# Substitutions in an antibody Fv against a DUF523 protein

The target was a bacterial DUF523 domain-containing protein. Its site was a largely helical surface, edged by strands and loops, that mixed aromatic and aliphatic side chains with polar and charged ones.

Target sequence: MRYALISSCLIGLNTKYDGTNNLRKEVVERLKNEYILIPICPEQLGGLPTPRNPCEIKDGRVIDITGRDFTDNFYKGAYEALKLASFFGAQIAFLKSKSPSCGCGKIYDGSFSGELVEGNGITAAVFMQNGIKVVCID

Starting antibody Fv: VH: EVQLVESGAEVKKPGSSVKVSCKASGGLFRYPENTWVRQAPGQGLEWVGGFILFDDKKNYAQKFQGRVTITADESTSTAYMELTSLTSEDTAVYYCARLFFIRHTKDSPWGQGTLVTVSS VL: DIQLTQSPSSLSASVGDRVTITCQASQDIRNVFNWYQQKPGKAPNLLIYDASRLHTGVPSRFRGSGSGTDFTFTISSLQPEDIATYYCQQDLFNRVTFGQGTRLEIK

Predicted complex (target, then binder):
């Protein structure tokens, strides 16, 4: 059975910015039949606490709702997560959609207004650039 | 808002080396990738190398392996590309560039280019 | 390293024509693939990223498609300001390759 990475909030860990989770019980049970799942929270791997302010990406920078810049933390976490993928030989990651770290295809536009634009979160982009398939989970 | 400014044109003799600088203004030097691309007169674009700041890796095109060194000075927000053992084949414009992730910004993160001429 | 074979090397077309440029990768690069435009004396400008997504401010007449090894770039209705050289580019594993370029001229 192959290894895969998964956003930790999807398996029920309280690693979301507000201290809650995004448990997707049916999806996770199906994935457990096919993969050995390795939970990651790239924002925590990058040194950010839980809870923390929400972030969005604007002009290539990761900014929280009060205007503070966490771009370095997000890239640090992304590359730490990539080390886990390499250590376990994981070639696929199941990531939470729309997240500034884990989202793919669509992300929030940096205005904190619910508006979506085309783009990827920092970890998703790093994974894709390094040959890891990213599947986003709503 | 982010601007990359390169050092001025240089004329070099075969066998010598050149060090081109690339200073980022208004932004953190620690953006995820710094890339160097060259273009000989009338020719296409050719990747020289680059680095990922958080990965401690430097990637050099095979053609330049052993002749190129890419470094950075975070205190001055400046990256450097040094190419040694120059020949006339190295005559080109050398561009520094940043980051595919900046694709969502209206800025183009390419330097203006540095002409390096290698002639005896 | 991954090779990109771009075709044609040069192309002449009239204003209003549909222009097509192709690029083939030597191995599967999924959609880690971009298109650039370069005008004489200028640095390249990104047009299309992730094979098919328009960069901010790029006119909608530019389109990209494909994945894996075969990629296509089109201009639906050629404009005079589109005179340039076009390059395909990939950066999988943070190693960059450019195609040879396509010089586009107006008849």
């Amino acid at each position: 059975m192959r290894y895969a990475l998964i956003s930790s909030c999807l398996i029920g860990l309280n690693t979301k910015y507000d201290g809650t989770n995004n448990l997707r019980k049916e999806v996770v049970e199906r994935l457990k039949n096919e993969y050995i799942l390795i939970p990651i929270c790239p924002e925590q791997l990058g040194g950010l606490p839980t809870p923390r302010n929400p972030c969005e990406i604007k002009d290539g920078r990761v900014i929280d709702i009060t205007g503070r810049d966490f771009t370095d933390n997000f890239y640090k976490g992304a590359y730490e997560a990539l080390k886990l993928a390499s250590f376990f030989g994981a070639q696929i990651a199941f990531l939470k959609s729309k997240s500034p770290s884990c989202g793919c295809g669509k992300i929030y536009d940096g205005s904190f207004s619910g508006e979506l634009v085309e783009g990827n979160g920092i970890t998703a982009a790093v994974f894709m650039q390094n040959g890891i398939k990213v599947v986003c989970i709503d | 808002e982010v601007q990359l400014v390169e050092s001025g044109a240089e004329v070099k003799k075969p066998g010598s080396s050149v060090k081109v600088s690339c200073k980022a203004s208004g932004g953190l030097f620690r953006y995820p990738e710094n890339t160097w691309v060259r273009q000989a007169p009338g020719q296409g674009l050719e990747w020289v190398g680059g680095f990922i700041l958080f990965d401690d890796k430097k990637n050099y095109a095979q053609k330049f392996q052993g002749r190129v060194t890419i470094t950075a000075d975070e205190s001055t927000s400046t990256a450097y590309m040094e190419l040694t053992s120059l020949t006339s084949e190295d005559t080109a414009v050398y561009y520094c560039a940043r980051l595919f992730f900046i694709r969502h910004t209206k800025d183009s993160p390419w330097g203006q280019g540095t002409l390096v001429t290698v002639s005896s | 390293d991954i090779q990109l074979t771009q075709s044609p090397s040069s192309l002449s077309a009239s204003v209003g024509d549909r222009v097509t440029i192709t690029c083939q990768a030597s191995q599967d690069i999924r959609n880690v693939f971009n298109w650039y435009q370069q005008k004489p004396g200028k640095a390249p400008n990104l047009l299309i990223y992730d094979a098919s997504r328009l960069h901010t401010g790029v006119p909608s007449r530019f389109r990209g498609s494909g994945s894996g090894t075969d990629f296509t770039f089109t201009i639906s209705s050629l404009q005079p300001e589109d005179i340039a050289t076009y390059y395909c580019q990939q950066d999988l594993f943070n190693r960059v390759t450019f195609g040879q370029g396509t010089r586009l001229e107006i008849k």

All structures and binding effects described here were computed, not measured. The prefixes H: and L: mark the binder's heavy and light chains, each numbered sequentially, and unprefixed residues belong to the target.

In the starting model, CDR-H1 and CDR-H2 lay along the helix bearing Asp72, Tyr75 and Tyr79, while H:Phe100 of CDR-H3 rested on Ala125 and Gln129. CDR-L3 hydrogen-bonded to Gln129, and L:Arg53 formed a salt bridge with Glu118. Each step was made from, and compared with, the best design so far, called the parent.

## Step 1: L:L92Y

L:Leu92, in CDR-L3, only grazed Met128, Gln129 and Gly131. When tyrosine was introduced here, predicted binding held steady, and the parent was kept. The ring settled against Gly131, which probably offered too little surface to reward a larger side chain.

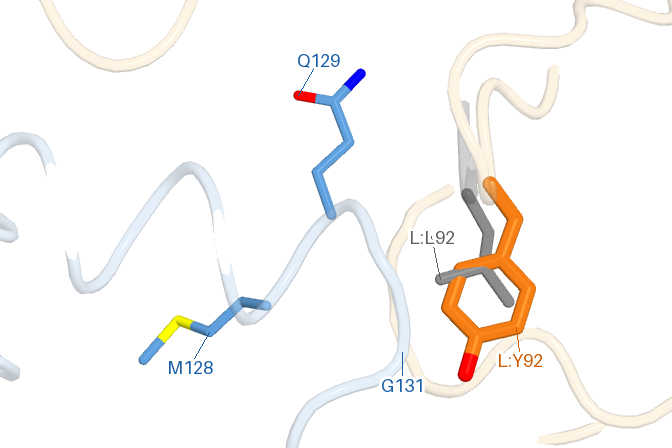
L:L92Y beside Met128, Gln129 and Gly131, with the old side chain gray, the new one orange and target residues blue. Here and below, any dashes link polar atoms that lie close in one sampled model; the text counts only contacts that most of the models share.

## Step 2: H:F100M

H:Phe100 lay against Ala125 and Gln129. The methionine substitution was affinity-neutral in the model and was not adopted. Methionine only brushed Gln129, but the binder shifted, bringing H:Phe101 onto Val126 and Gln129 and H:Tyr31 onto Thr71. These contacts may have compensated for the missing ring.

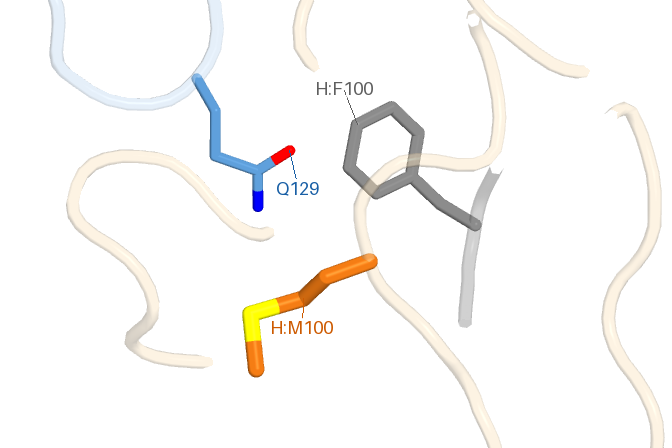
H:F100M near Gln129, with the old binder superposed on the new pose.

## Step 3: H:F100L and L:L92R

H:Phe100 covered Ala125 and Gln129, and L:Leu92 skimmed Met128, Gln129 and Gly131. With leucine and arginine in their places, the Fv ended up with far worse predicted binding, so the parent stayed. No reliable pose emerged, leaving no contacts to explain the loss, and neither substitution could be blamed alone.

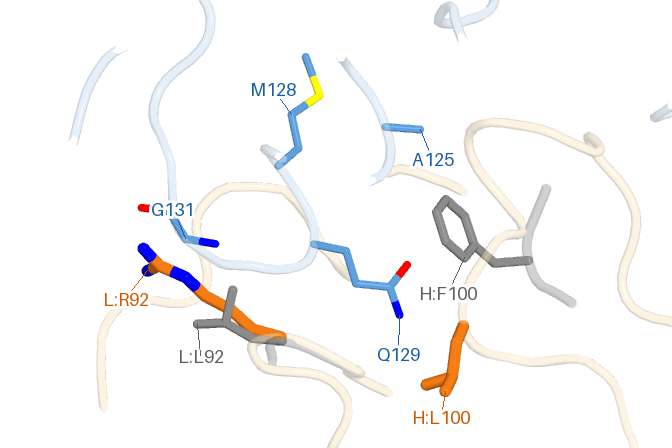
H:F100L and L:L92R overlaid on the earlier design's pose, with Ala125, Met128, Gln129 and Gly131.

## Step 4: H:H104Y and L:D50Q

H:His104 in CDR-H3 lightly touched Asp59, Glu118 and Asn120, and L:Asp50 in CDR-L2 just reached Asn120. When both substitutions were introduced, computed binding hardly changed, and neither was kept. L:Gln50 hydrogen-bonded to Asn120, which H:Tyr104 only grazed. H:Tyr31 gained Thr71 and Tyr75, while H:Asp55 left Tyr79 and L:Arg30 left Lys133, so gains and losses plausibly cancelled.

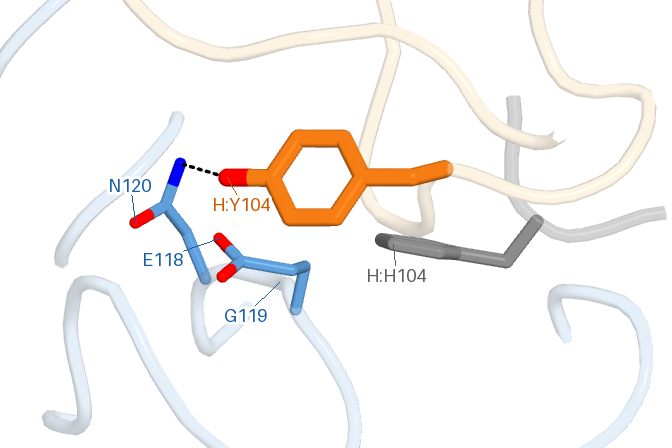
H:H104Y with Glu118, Gly119 and Asn120.

## Step 5: H:F54Y

H:Phe54, in CDR-H2, sat against Asp72, Tyr75 and Tyr79. The tyrosine substitution was predicted to enhance affinity, and this variant became the parent. The ring stayed on Tyr79, and the residue now hydrogen-bonded to Glu80. H:Leu28 picked up Thr71, Asp72 and Tyr75, although H:Arg30 lost its salt bridge to Asp72 and H:Asp55 left Tyr79. The added hydroxyl probably helped by giving the carboxylate a partner while preserving aromatic packing.

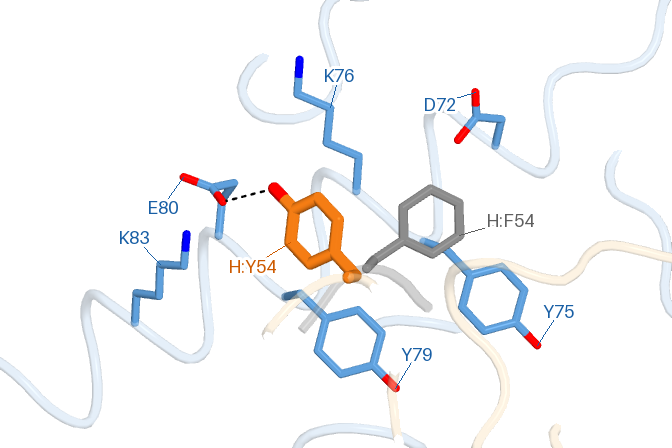
H:F54Y with Asp72, Tyr75, Lys76, Tyr79, Glu80 and Lys83.

## Step 6: H:Y54R

H:Tyr54 engaged both Tyr79 and Glu80. With arginine there, the Fv ended up binding worse in the prediction, and tyrosine was retained. Arginine reached Tyr79 but made no bond to Glu80 despite their opposite charges, and H:Tyr31 lost its Lys76 contact and its backbone hydrogen bond to Tyr79. A rigid, neutral donor may have suited this spot better than a flexible cation near Lys76 and Lys83.

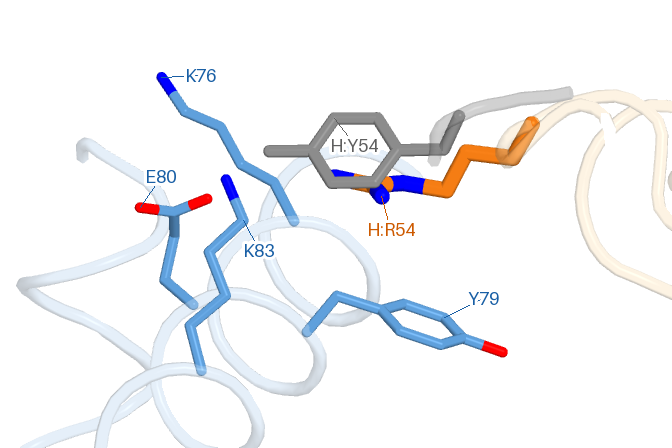
H:Y54R among Lys76, Tyr79, Glu80 and Lys83.

## Step 7: H:Y31H

In the parent, H:Tyr31 of CDR-H1 lay across Asp72, Tyr75, Lys76 and Tyr79, hydrogen-bonding to Asp72 and, through its backbone, to Tyr79. When histidine was introduced, predicted binding declined, and the variant was dropped. Histidine found no stable contact and the binder moved, with H:Tyr54 trading Glu80 for Asp72 and H:Leu28 moving to Arg61. The smaller, more polar ring apparently could not span the same stretch of helix.

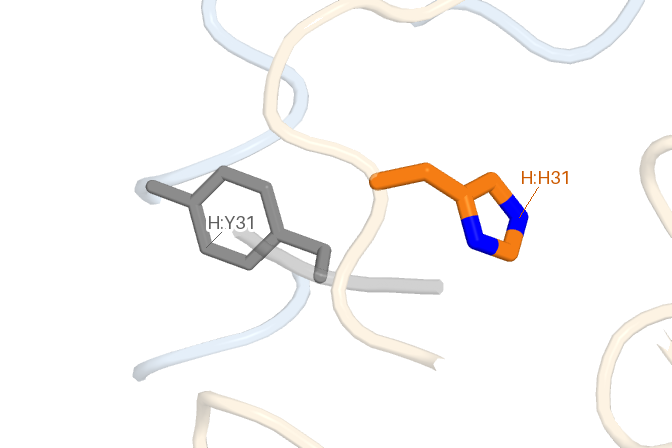
H:Y31H with the old binder superposed on the new pose and no target residue close enough to draw.

## Step 8: H:R103K

H:Arg103, in CDR-H3, rested on Gly119. The lysine substitution was computed to be affinity-neutral, so arginine stayed. Lysine made the same contact, suggesting that either long, basic side chain served in this parent.

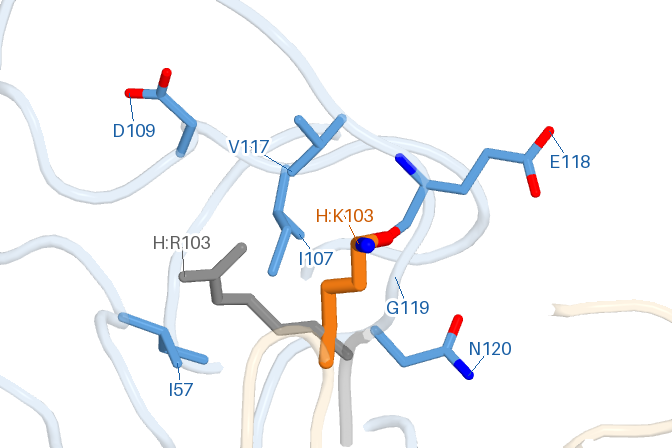
H:R103K surrounded by Ile57, Ile107, Asp109 and Val117 through Asn120.

## Step 9: H:E33Y

H:Glu33, in CDR-H1, made only glancing contact with Gln129. With tyrosine, the Fv was expected to bind about as well as before, and the parent was unchanged. The ring found no lasting partner, and H:Leu28 slipped off Asp72. Position 33 seemed to contribute little with either residue.

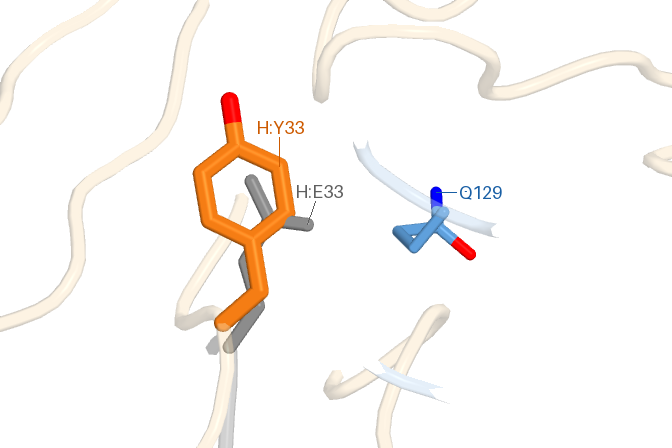
H:E33Y near Gln129.

## Step 10: H:I52Y and H:K57N

Within CDR-H2, H:Ile52 brushed Tyr79 and H:Lys57 hydrogen-bonded to Asn130. When both substitutions entered the parent, modelled binding declined, and they were discarded. H:Tyr52 met Tyr79 and hydrogen-bonded to Gln129, but H:Asn57 made no steady contact. CDR-H1 also rearranged, with H:Leu28 and H:Tyr31 losing their packing against Asp72 as H:Arg30 regained its salt bridge. Either the added bulk or the lost reach to Asn130 could have been responsible.

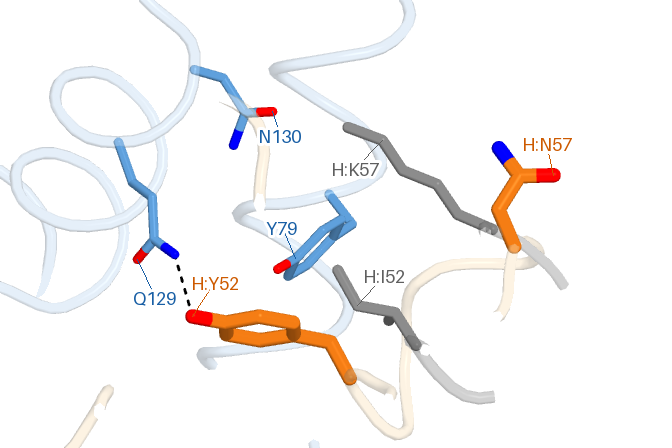
H:I52Y and H:K57N with Tyr79, Gln129 and Asn130.

## Step 11: H:Y31I

H:Tyr31 still spanned the helix from Asp72 to Tyr79. The isoleucine substitution was predicted to reduce affinity and was not kept. Like histidine, isoleucine made no persistent contact, the binder shifted, and H:Tyr54 exchanged Glu80 for Asp72. Hydrophobicity alone seemed unable to replace tyrosine's broad ring and hydroxyl.

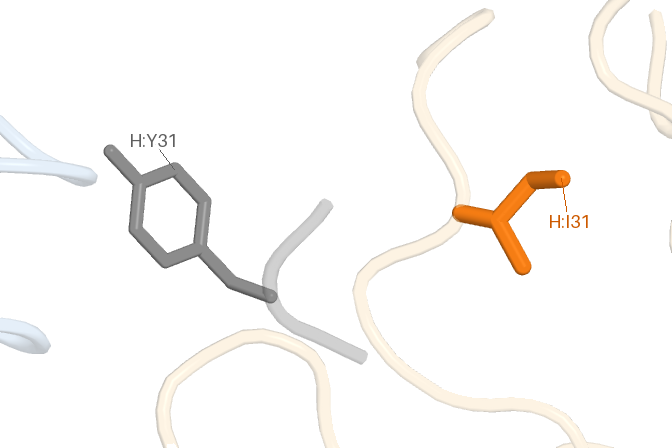
H:Y31I with the old binder overlaid on the new pose and no target residue within drawing distance.

## Step 12: H:D55L

H:Asp55, in CDR-H2, had no stable contact in this parent. With leucine, the Fv ended up with better predicted binding and became the new parent. Leucine packed against Tyr79, while L:Val32 gained Gln129 and H:Leu28 left Asp72. A nonpolar side chain probably suited the aromatic surface better than a carboxylate, which is costly to remove from water.

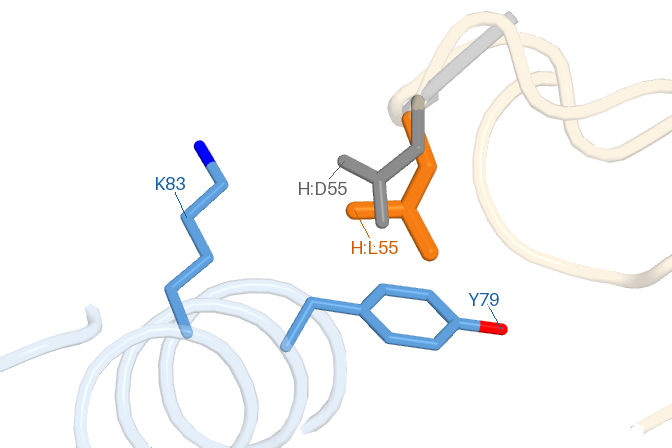
H:D55L beside Tyr79 and Lys83.

## Step 13: H:I52L and H:H104G

H:Ile52 now lay against Tyr79, while H:His104 touched Val117 and shared a backbone hydrogen bond with Asp59. When leucine and glycine were introduced, predicted binding improved, and both were carried forward.

H:Leu52 kept the Tyr79 contact. H:Gly104 and H:Arg103 both paired their backbones with that of Gly60, and the arginine left Gly119 to lie against Asp109 and hydrogen-bond to its backbone. L:Asn94 lost its bond to Gln129. Glycine's conformational freedom may have let CDR-H3 fit the target loop more closely, but neither substitution was tested alone.

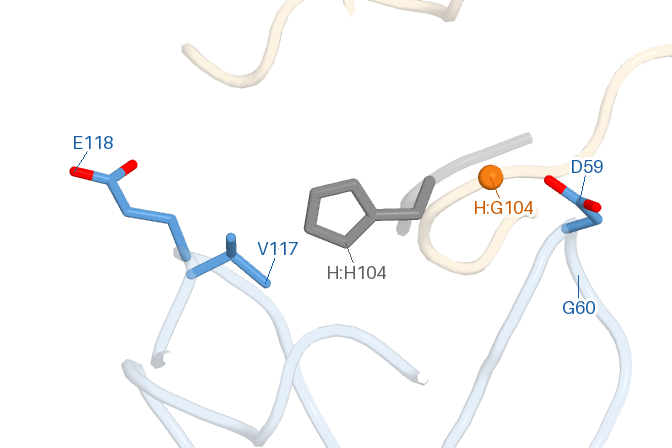
H:H104G with Asp59, Gly60, Val117 and Glu118.

## Step 14: H:Y31L

H:Tyr31 still covered Asp72, Tyr75, Lys76 and Tyr79, with its backbone bonded to Tyr79. The leucine substitution sharply reduced computed affinity, and tyrosine stayed. Leucine did not hold the target, and the H:Tyr54 bond to Glu80 and the H:Arg103 bond to Gly60 both disappeared, with the arginine gaining Glu118. Such widespread changes suggested that H:Tyr31 helped position the other heavy-chain loops.

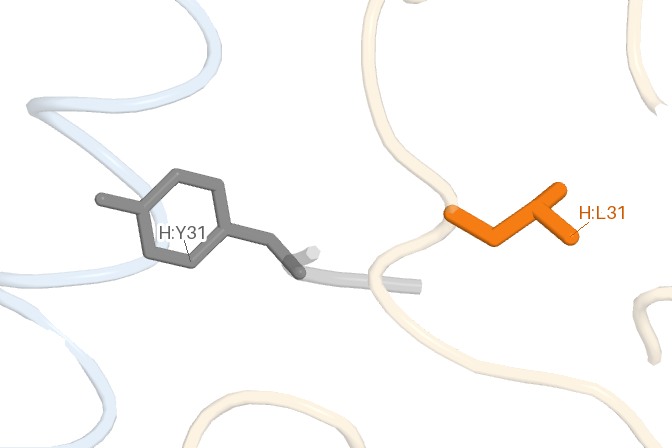
H:Y31L with the old binder superposed on the new pose and no target residue near enough to show.

## Step 15: H:L99D and H:F101V

Neither H:Leu99 nor H:Phe101, which flanked H:Phe100 in CDR-H3, steadily touched the target. With aspartate and valine, the Fv ended up with weaker predicted binding, and the pair was dropped. H:Asp99 hydrogen-bonded to Gln129, and H:Val101 took over Tyr75, Ala125 and Val126 from H:Phe100. Valine may have filled that patch less well than the ring it displaced, though a cost from burying the aspartate could not be excluded.

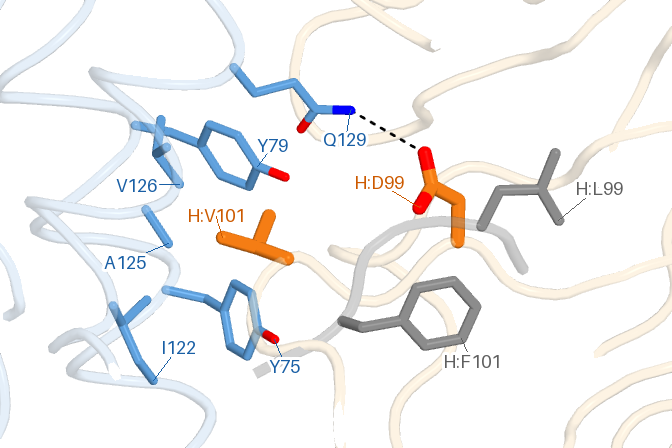
H:F101V and H:L99D with Tyr75, Tyr79, Ile122, Ala125, Val126 and Gln129, the old binder overlaid on the new pose.

## Step 16: H:T105R

H:Thr105, in CDR-H3, skimmed Asp59 and Gly60. When arginine was introduced, predicted binding held steady, and the parent was retained. Arginine touched the same residues just as lightly, forming no salt bridge with Asp59, and probably remained mostly in solvent. Elsewhere, H:Tyr31 exchanged its backbone bond to Tyr79 for a bond to Asp72, and H:Arg103 lost its packing against Asp109.

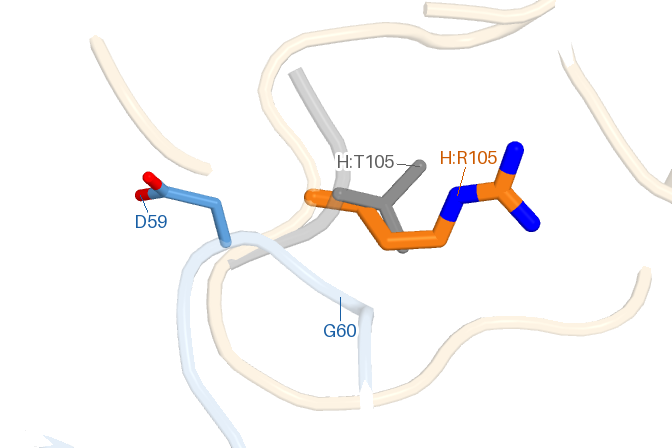
H:T105R near Asp59 and Gly60.

## The design with H:I52L, H:F54Y, H:D55L and H:H104G

The best design came from step 13 and was predicted, with a confidently modelled interface, to bind far better than the starting Fv.

Final sequence: VH: EVQLVESGAEVKKPGSSVKVSCKASGGLFRYPENTWVRQAPGQGLEWVGGFLLYLDKKNYAQKFQGRVTITADESTSTAYMELTSLTSEDTAVYYCARLFFIRGTKDSPWGQGTLVTVSS VL: DIQLTQSPSSLSASVGDRVTITCQASQDIRNVFNWYQQKPGKAPNLLIYDASRLHTGVPSRFRGSGSGTDFTFTISSLQPEDIATYYCQQDLFNRVTFGQGTRLEIK

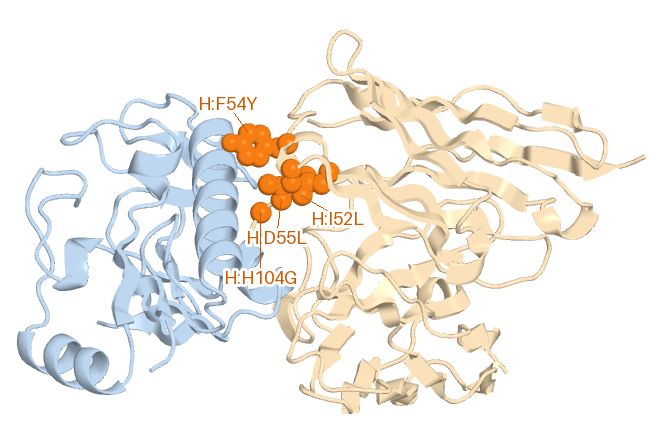
The whole final complex, with the target pale blue, the binder pale orange and side chains that differ from the start as orange spheres.

## What the target wanted from a binder

The predictions favored aromatic and aliphatic cover for the helix around Tyr79: tyrosine at H:31 to span it, tyrosine at H:54 to reach Glu80, and leucine over aspartate at H:55. Leucine at H:52 and glycine at H:104 were favored as a pair, accompanied by backbone bonding to Gly60.

H:Phe100 covered the patch formed by Tyr75, Ala125 and Val126, although methionine was tolerated in the starting design. The unchanged light chain supplied polar anchors, with L:Asp91 and the L:Phe93 backbone bonding to Gln129 and L:Arg53 pairing with Glu118.

The predictions disfavored histidine, isoleucine or leucine at H:31 and arginine at H:54. They also disfavored the pairs H:I52Y with H:K57N, H:L99D with H:F101V, and especially H:F100L with L:L92R. Larger side chains at the fringe, as in L:L92Y, H:E33Y and H:T105R, brought no predicted gain.